Target, prophage minor tail protein Z (GPZ) from Xanthobacteraceae, possibly a single domain: MQIIITPQDKILARFGNRLAMLGAKEAHAVMKSALWRGGNEARTQIKRTLTKQTGIKYGLIDKAIETKFREKPGLLYALEATGDETNLNLFGAVQRKKGVSARPWGVRRVFKGSFFVRGRVYHRLTPKRGPIKPLYGPNIAREMVKDETKALWETAVPPAIMKRVEHEIARRLKG

Starting binder, a 76-residue minibinder: HKVKATKYIVHSLRELKKLDPNMSKEELKEAIKERIKGAKEFIEELESEEDPHEALIEVWKNAYERAKKALEEVNQ

The predicted pose of the binder on its target:
């Protein structure tokens, strides 16, 4: 799953004249710097939001997210998440009488009929000798494009990039 | 976009219900209340930072309001 951040038509509509005043080389440098720095700020806030949204530790989210940044064929900043399903054991899991207590998505629950096997949480699909299956919580890659994280990169990131473009233009026109 | 923003809280609760399909109405209310408390606490933490991130705060304020509306719906 990916979050892709690219220059938008609104940037050209708002800043096109000032970008033209800089010339092509400096305009590209402005856009590159704004996208890189704005993208990195967004990445930090996305990781903070994912941590709170899912209950997954920040270190695991950080490890699961790869940043891609390229200039050709056009400027692109992308965050890519990979990783396996998270076992419920990652969410403060504790064995209780009726099942394992864990806090996936920030909500503490006792998952009735669940139990530990070698440190991982399982449940039976049927009441007796049926097969056991791992009990999974949030998946980082799926969660990154949902809920508060989706809202963040859809609504907050474009204005933040535009603000940095304005800052980079102003800095270069002064000098 | 209001429609996209309102779907987010529903997803998390749906995933929780898949893990615990026998969740009672009262347990669902308590889950929503815990989400509300967590969002409020995070908003307060974000607002107390030396250089608060306004966009992140707004995202979580909207999440807080959606969770409150979800609680009202369950109470009906």
């Amino acid at each position: 799953m990916q979050i892709i951040i690219t220059p938008q038509d609104k940037i050209l509509a708002r800043f096109g004249n000032r970008l033209a005043m800089l010339g092509a080389k400096e305009a590209h440098a402005v856009m590159k710097s704004a996208l890189w720095r704005g993208g990195n700020e967004a990445r930090t806030q996305i990781k903070r939001t994912l941590t709170k949204q899912t209950g997954i530790k920040y270190g695991l989210i950080d490890k699961a997210i790869e940043t891609k940044f390229r200039e050709k064929p056009g400027l692109l900043y992308a965050l890519e998440a990979t990783g396996d399903e998270t076992n419920l054991n990652l969410f403060g899991a504790v064995q209780r009488k009726k099942g394992v207590s864990a806090r996936p998505w920030g909500v503490r629950r006792v998952f009735k009929g669940s139990f530990f096997v070698r440190g991982r949480v399982y449940h039976r699909l049927t009441p007796k000798r049926g097969p056991i299956k791992p009990l999974y919580g949030p998946n980082i890659a799926r969660e990154m494009v949902k809920d508060e994280t989706k809202a963040l990169w859809e609504t907050a990131v474009p204005p933040a990039i535009m603000k940095r473009v304005e800052h980079e233009i102003a800095r270069r026109l002064k000098g | 976009h209001k429609v996209k923003a309102t779907k987010y809280i529903v997803h998390s609760l749906r995933e929780l219900k898949k893990l615990d399909p026998n969740m009672s109405k009262e347990e669902l209310k308590e889950a929503i209340k815990e989400r509300i408390k967590g969002a409020k606490e995070f908003i307060e933490e974000l607002e107390s930072e030396e250089d608060p991130h306004e966009a992140l705060i707004e995202v979580w304020k909207n999440a807080y309001e959606r969770a409150k509306k979800a609680l009202e719906e369950v109470n009906q």

The site has two parts. Binder helices 1 and 2 meet a target loop and strand spanning R103 to F111, while helices 2 and 3 lie against target helices bearing Q45 to Q53 and E148 to A156. All structures and effects described here are predicted, and none rests on measurement. Each mutant is built on the current lead, initially the starting binder, and compared with it. Mutations always refer to the binder.

The combination of H11L, G38E and A63L leaves the binder with weaker predicted affinity. It docks differently: position 11, in helix 1, trades a hydrogen bond to target E143 for packing on target L12 and M31. Binder E38 reaches target P73, and position 63 loses target E148. The mutations are not retained.

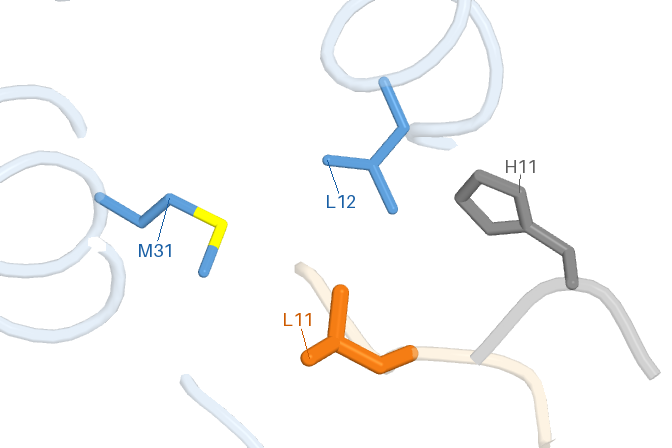
H11L beside target L12 and M31, with the previous binder superposed on the new pose; in close-ups the old side chain is gray, the new one orange and the target's residues blue. Throughout, dashed lines are the polar contacts of just the one model drawn; the text follows the consensus of the predictions, so the two can differ.

Once H11K is introduced, the binder is predicted to bind about as tightly as before. The histidine bonds to target E143 and rests against K146 and D147, whereas the lysine finds no lasting partner. Those contacts therefore seem dispensable in this design, although H11 is kept.

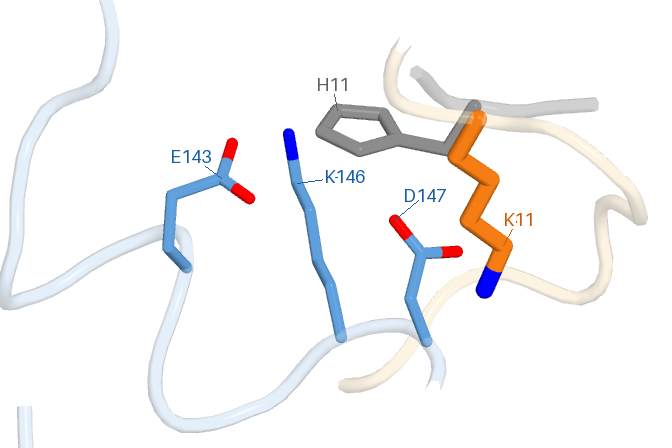
H11K with target E143, K146 and D147.

Following E27T, A31L and H53F, the binder is expected to bind far more weakly, and the lead stands. No reliable docking emerges. In helix 2, threonine cannot reproduce the salt bridge from E27 to target R109, and leucine may crowd target V107, which A31 only grazes. Either could contribute, as could the loop change beside target Q45.

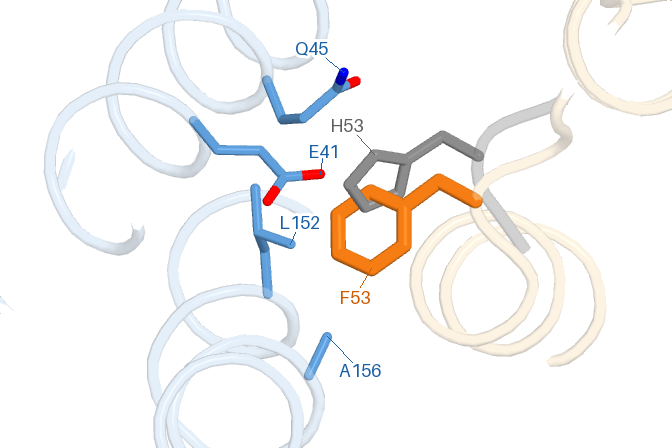
H53F with target E41, Q45, L152 and A156.

Together, K7D, L28F and H53F make for a stronger binder in the prediction, and this mutant becomes the current lead. Binder F53 lies against target Q45 as the histidine did, positions 7 and 28 have no persistent target contact before or after, and H11 loses its bond to target E143. These contacts do not explain the gain, but H53F is evidently tolerable, which points to E27T or A31L in the previous mutant.

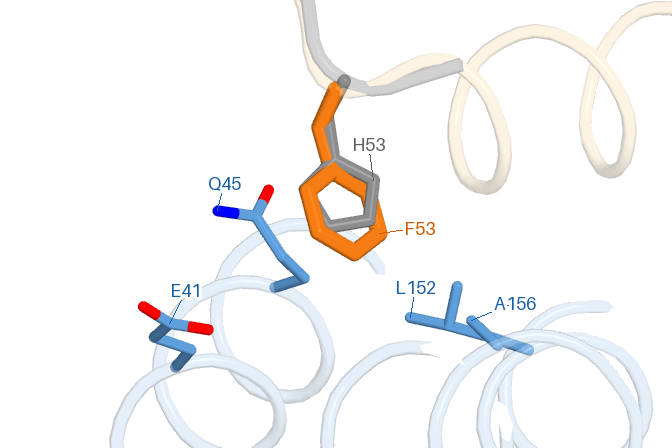
H53F with target E41, Q45, L152 and A156.

Once E34K, R35Q, F42Y and V59T are introduced, predicted binding weakens and the mutant is set aside. The first two remove helix 2 salt bridges to target R103 and E148, plausibly disturbing the charge match. The binder relocates, with Y42 leaving target K52 for target L19 and A20, and T59 leaving target L152 for target D9, L12 and A13.

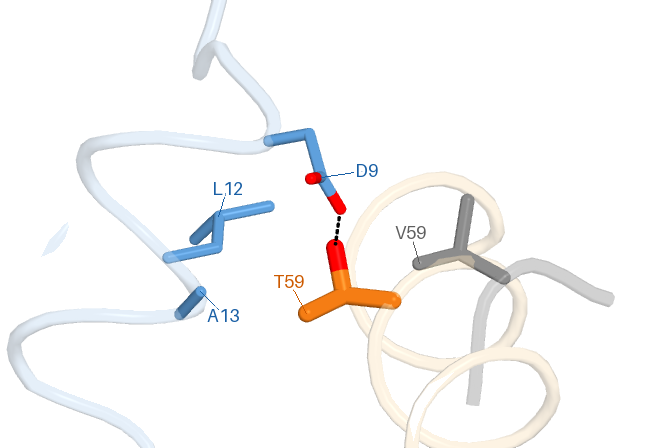
V59T beside target D9, L12 and A13, with the previous binder superposed on the new pose.

Following T6A, E15P and N22G, computed affinity falls sharply, so none is kept. Loop positions 6 and 22 have no stable target contact in either form. Binder P15 still touches target W105, but neighboring L16 no longer does. Proline lacks the backbone NH needed for helical hydrogen bonding and may distort helix 1.

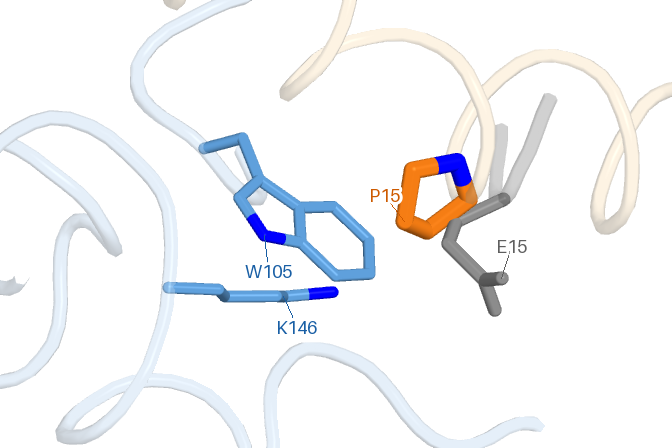
E15P with target W105 and K146.

E49D leaves the binder a stronger one by prediction, and is carried forward. This loop residue keeps its salt bridge to target R48 with a side chain one methylene shorter, which may hold the pair with less flexibility. Elsewhere, binder H11 regains target E143 and L19 meets target P104, while contacts with target D147, and between binder L16 and target W105, lapse.

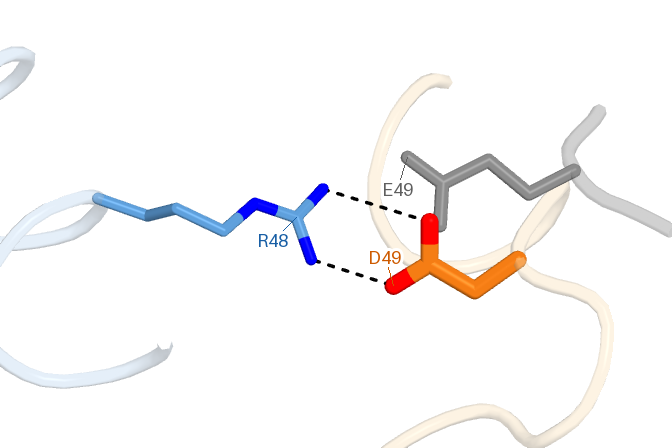
E49D with target R48.

Once Y8V, F42V and A55P are introduced, the binder becomes much weaker in the model, and the lead is unchanged. Binder Y8, in helix 1, packs and hydrogen bonds among target T49, Q53 and E148, whereas valine reaches only D147. Binder F42 covers target R48, T49 and K52, but valine retains only K52. Losing both rings probably leaves this surface poorly filled, and proline in helix 3 also loosens the contact with target A156.

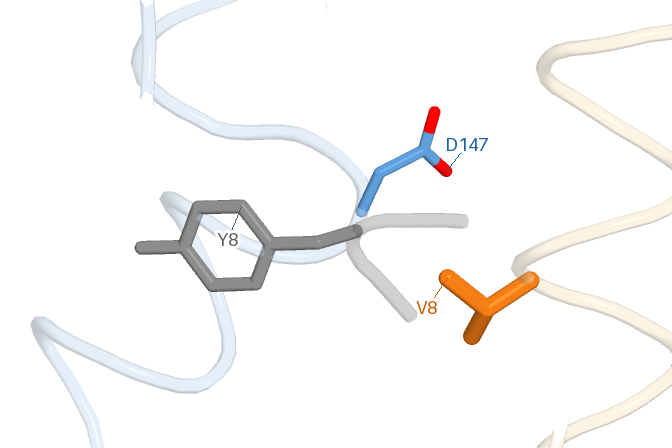
Y8V beside target D147, with the previous binder superposed on the new pose.

Following T6V, D20S, E45K and F53D, the binder is predicted to bind far more weakly, and the mutant is dropped. The pose shifts, and the salt bridges from binder D20 and E45 to target R109 and R48 disappear. Binder D53 hydrogen bonds to target Q45 but gives up the ring's packing on Q45 and A156, while V6 remains unengaged. Removing acidic partners from two target arginines is a likely cost.

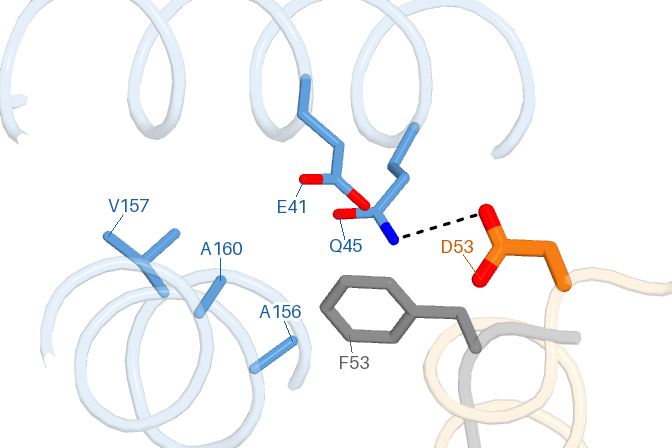
F53D with target E41, Q45, A156, V157 and A160.

The set L16Y, F53M and W60T leaves the binder with much lower predicted affinity and is not adopted. Binder Y16, in helix 1, spreads across target P104 to F111 and bonds to the V107 backbone, so added contact alone is no guarantee. Meanwhile M53 exchanges target A156 for E41, and T60 loses the tryptophan's packing on target T49 and K52. Their individual costs are unresolved.

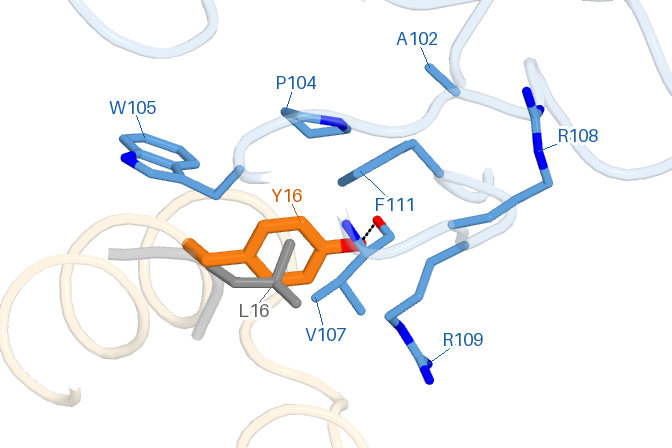
L16Y with target P104, W105, V107, R109 and F111.

Once T6G, L19I and E34Q are introduced, the binder is expected to bind less tightly, and the lead stays. Binder L19, in helix 1, touches target P104, F111 and L135, but the β-branched isoleucine keeps only F111. Neutral Q34 preserves the contacts with target V107 and the R108 backbone, but not the salt bridge to R103. Both losses may matter, while G6 merely brushes target E148.

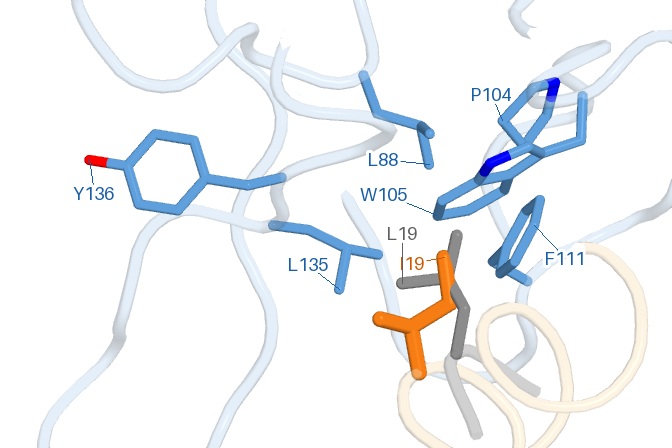
L19I with target P104, F111 and L135.

Following H11M, D20F, G38S and F42G, predicted binding is far weaker and the mutant is discarded. Its placement is too uncertain to assign contacts. The mutations remove the binder's hydrogen bond to target E143, an acid facing target R109 and the ring over target R48, T49 and K52. Since H11K is tolerated, the latter two are the likelier causes.

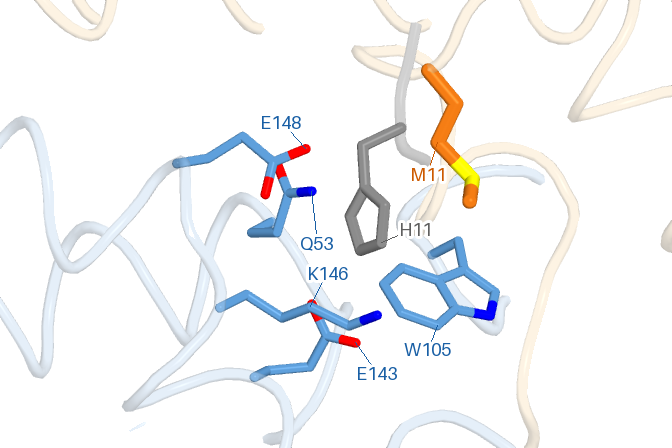
H11M with target Q53, W105, E143, K146 and E148, with the mutant superposed on the lead's pose.

Together, E34Y, G38S, L46I and A55G leave the binder about equally good by prediction, and the lead is retained. Binder Y34 replaces the salt bridge to target R103 with a hydrogen bond, so a negative charge here appears optional. Positions 38 and 46 remain marginal to the interface. Binder G55 recedes from target A156, perhaps offset by new packing of F53 on target A42 and V157.

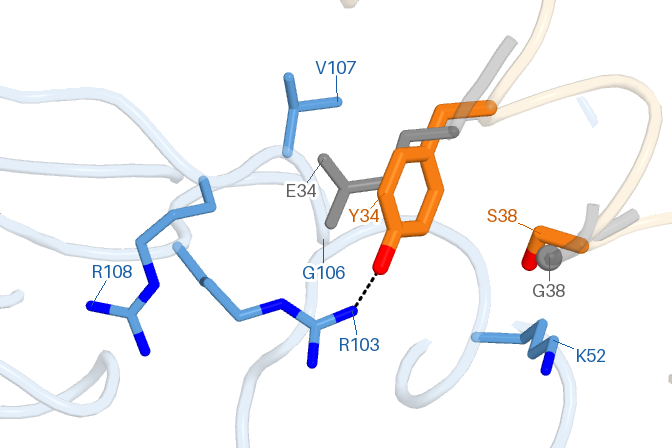
E34Y and G38S with target K52, R103, V107 and R108.

Once R35K, D51E, A55V and V74L are introduced, the binder becomes tighter in the prediction, and all four enter the current lead. Binder K35 keeps the arginine's contacts with target V107 and the W105 backbone, but not its bonds to K52 and Q53. Binder V55 offers target A156 more nonpolar surface, E51 loses a salt bridge to target K163, and position 74 stays off the interface. Binder T6 and S12 gain bonds to the target backbone at E148 and Q53. No single mutation can be credited.

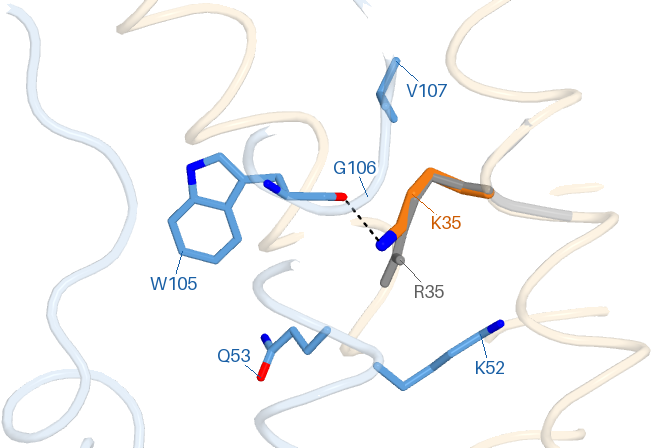
R35K with target K52, Q53, W105 and V107.

Following L16H, the binder is predicted to bind far more weakly, and leucine is kept. The histidine still packs on target V107, and adds contact with R109 and a bond to the V107 backbone. Yet the binder's F53 and L56 lose target W153, and its T6 loses target E148. As with L16Y, a polar ring may fit this position poorly and unsettle the wider interface.

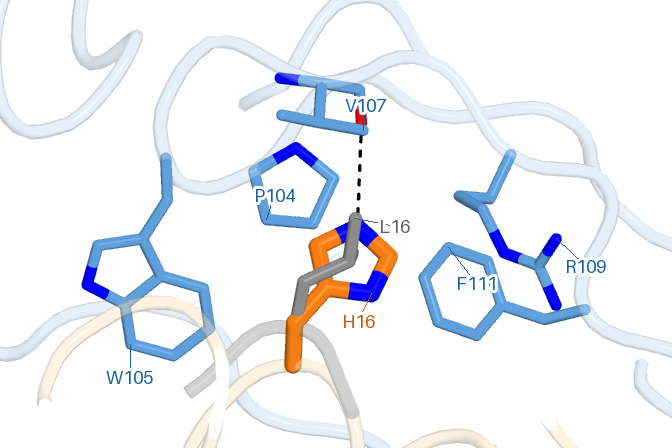
L16H with target P104, W105, V107, R109 and F111.

The best design carries K7D, L28F, R35K, E49D, D51E, H53F, A55V and V74L. It has a confidently modelled interface and far stronger predicted binding than the starting binder.

Final sequence: HKVKATDYIVHSLRELKKLDPNMSKEEFKEAIKEKIKGAKEFIEELESDEEPFEVLIEVWKNAYERAKKALEELNQ

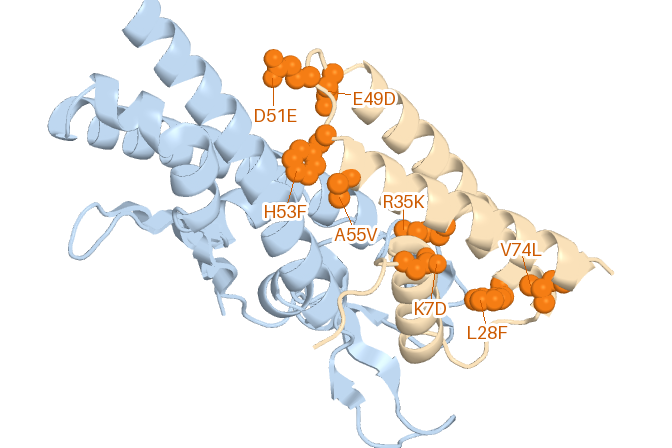
The whole final complex, with the target pale blue, the binder pale orange and side chains that differ from the start as orange spheres.

The predictions favor a binder that combines nonpolar packing with acidic partners for the target's arginines. At the target loop and strand, this means leucine at binder positions 16 and 19 against target V107, P104 and F111, and acids at 20 and 27 facing target R109. Binder position 34 suits glutamate or tyrosine reaching target R103, and 35 suits lysine or arginine bonding to the target W105 backbone. On the target helices, the favored binder residues are aromatic Y8, F42 and W60 around target T49, F53 and V55 against target A156, and E45 and D49 beside target R48. Binder position 11 appears more forgiving.

The predictions disfavor polar rings at binder position 16, proline in the contacting helices, shrinking the aromatic side chains and removing the acids that face target R48 and R109. The preferences for L16 and D49 have the most direct support, since the others are largely inferred from mutations made in combination.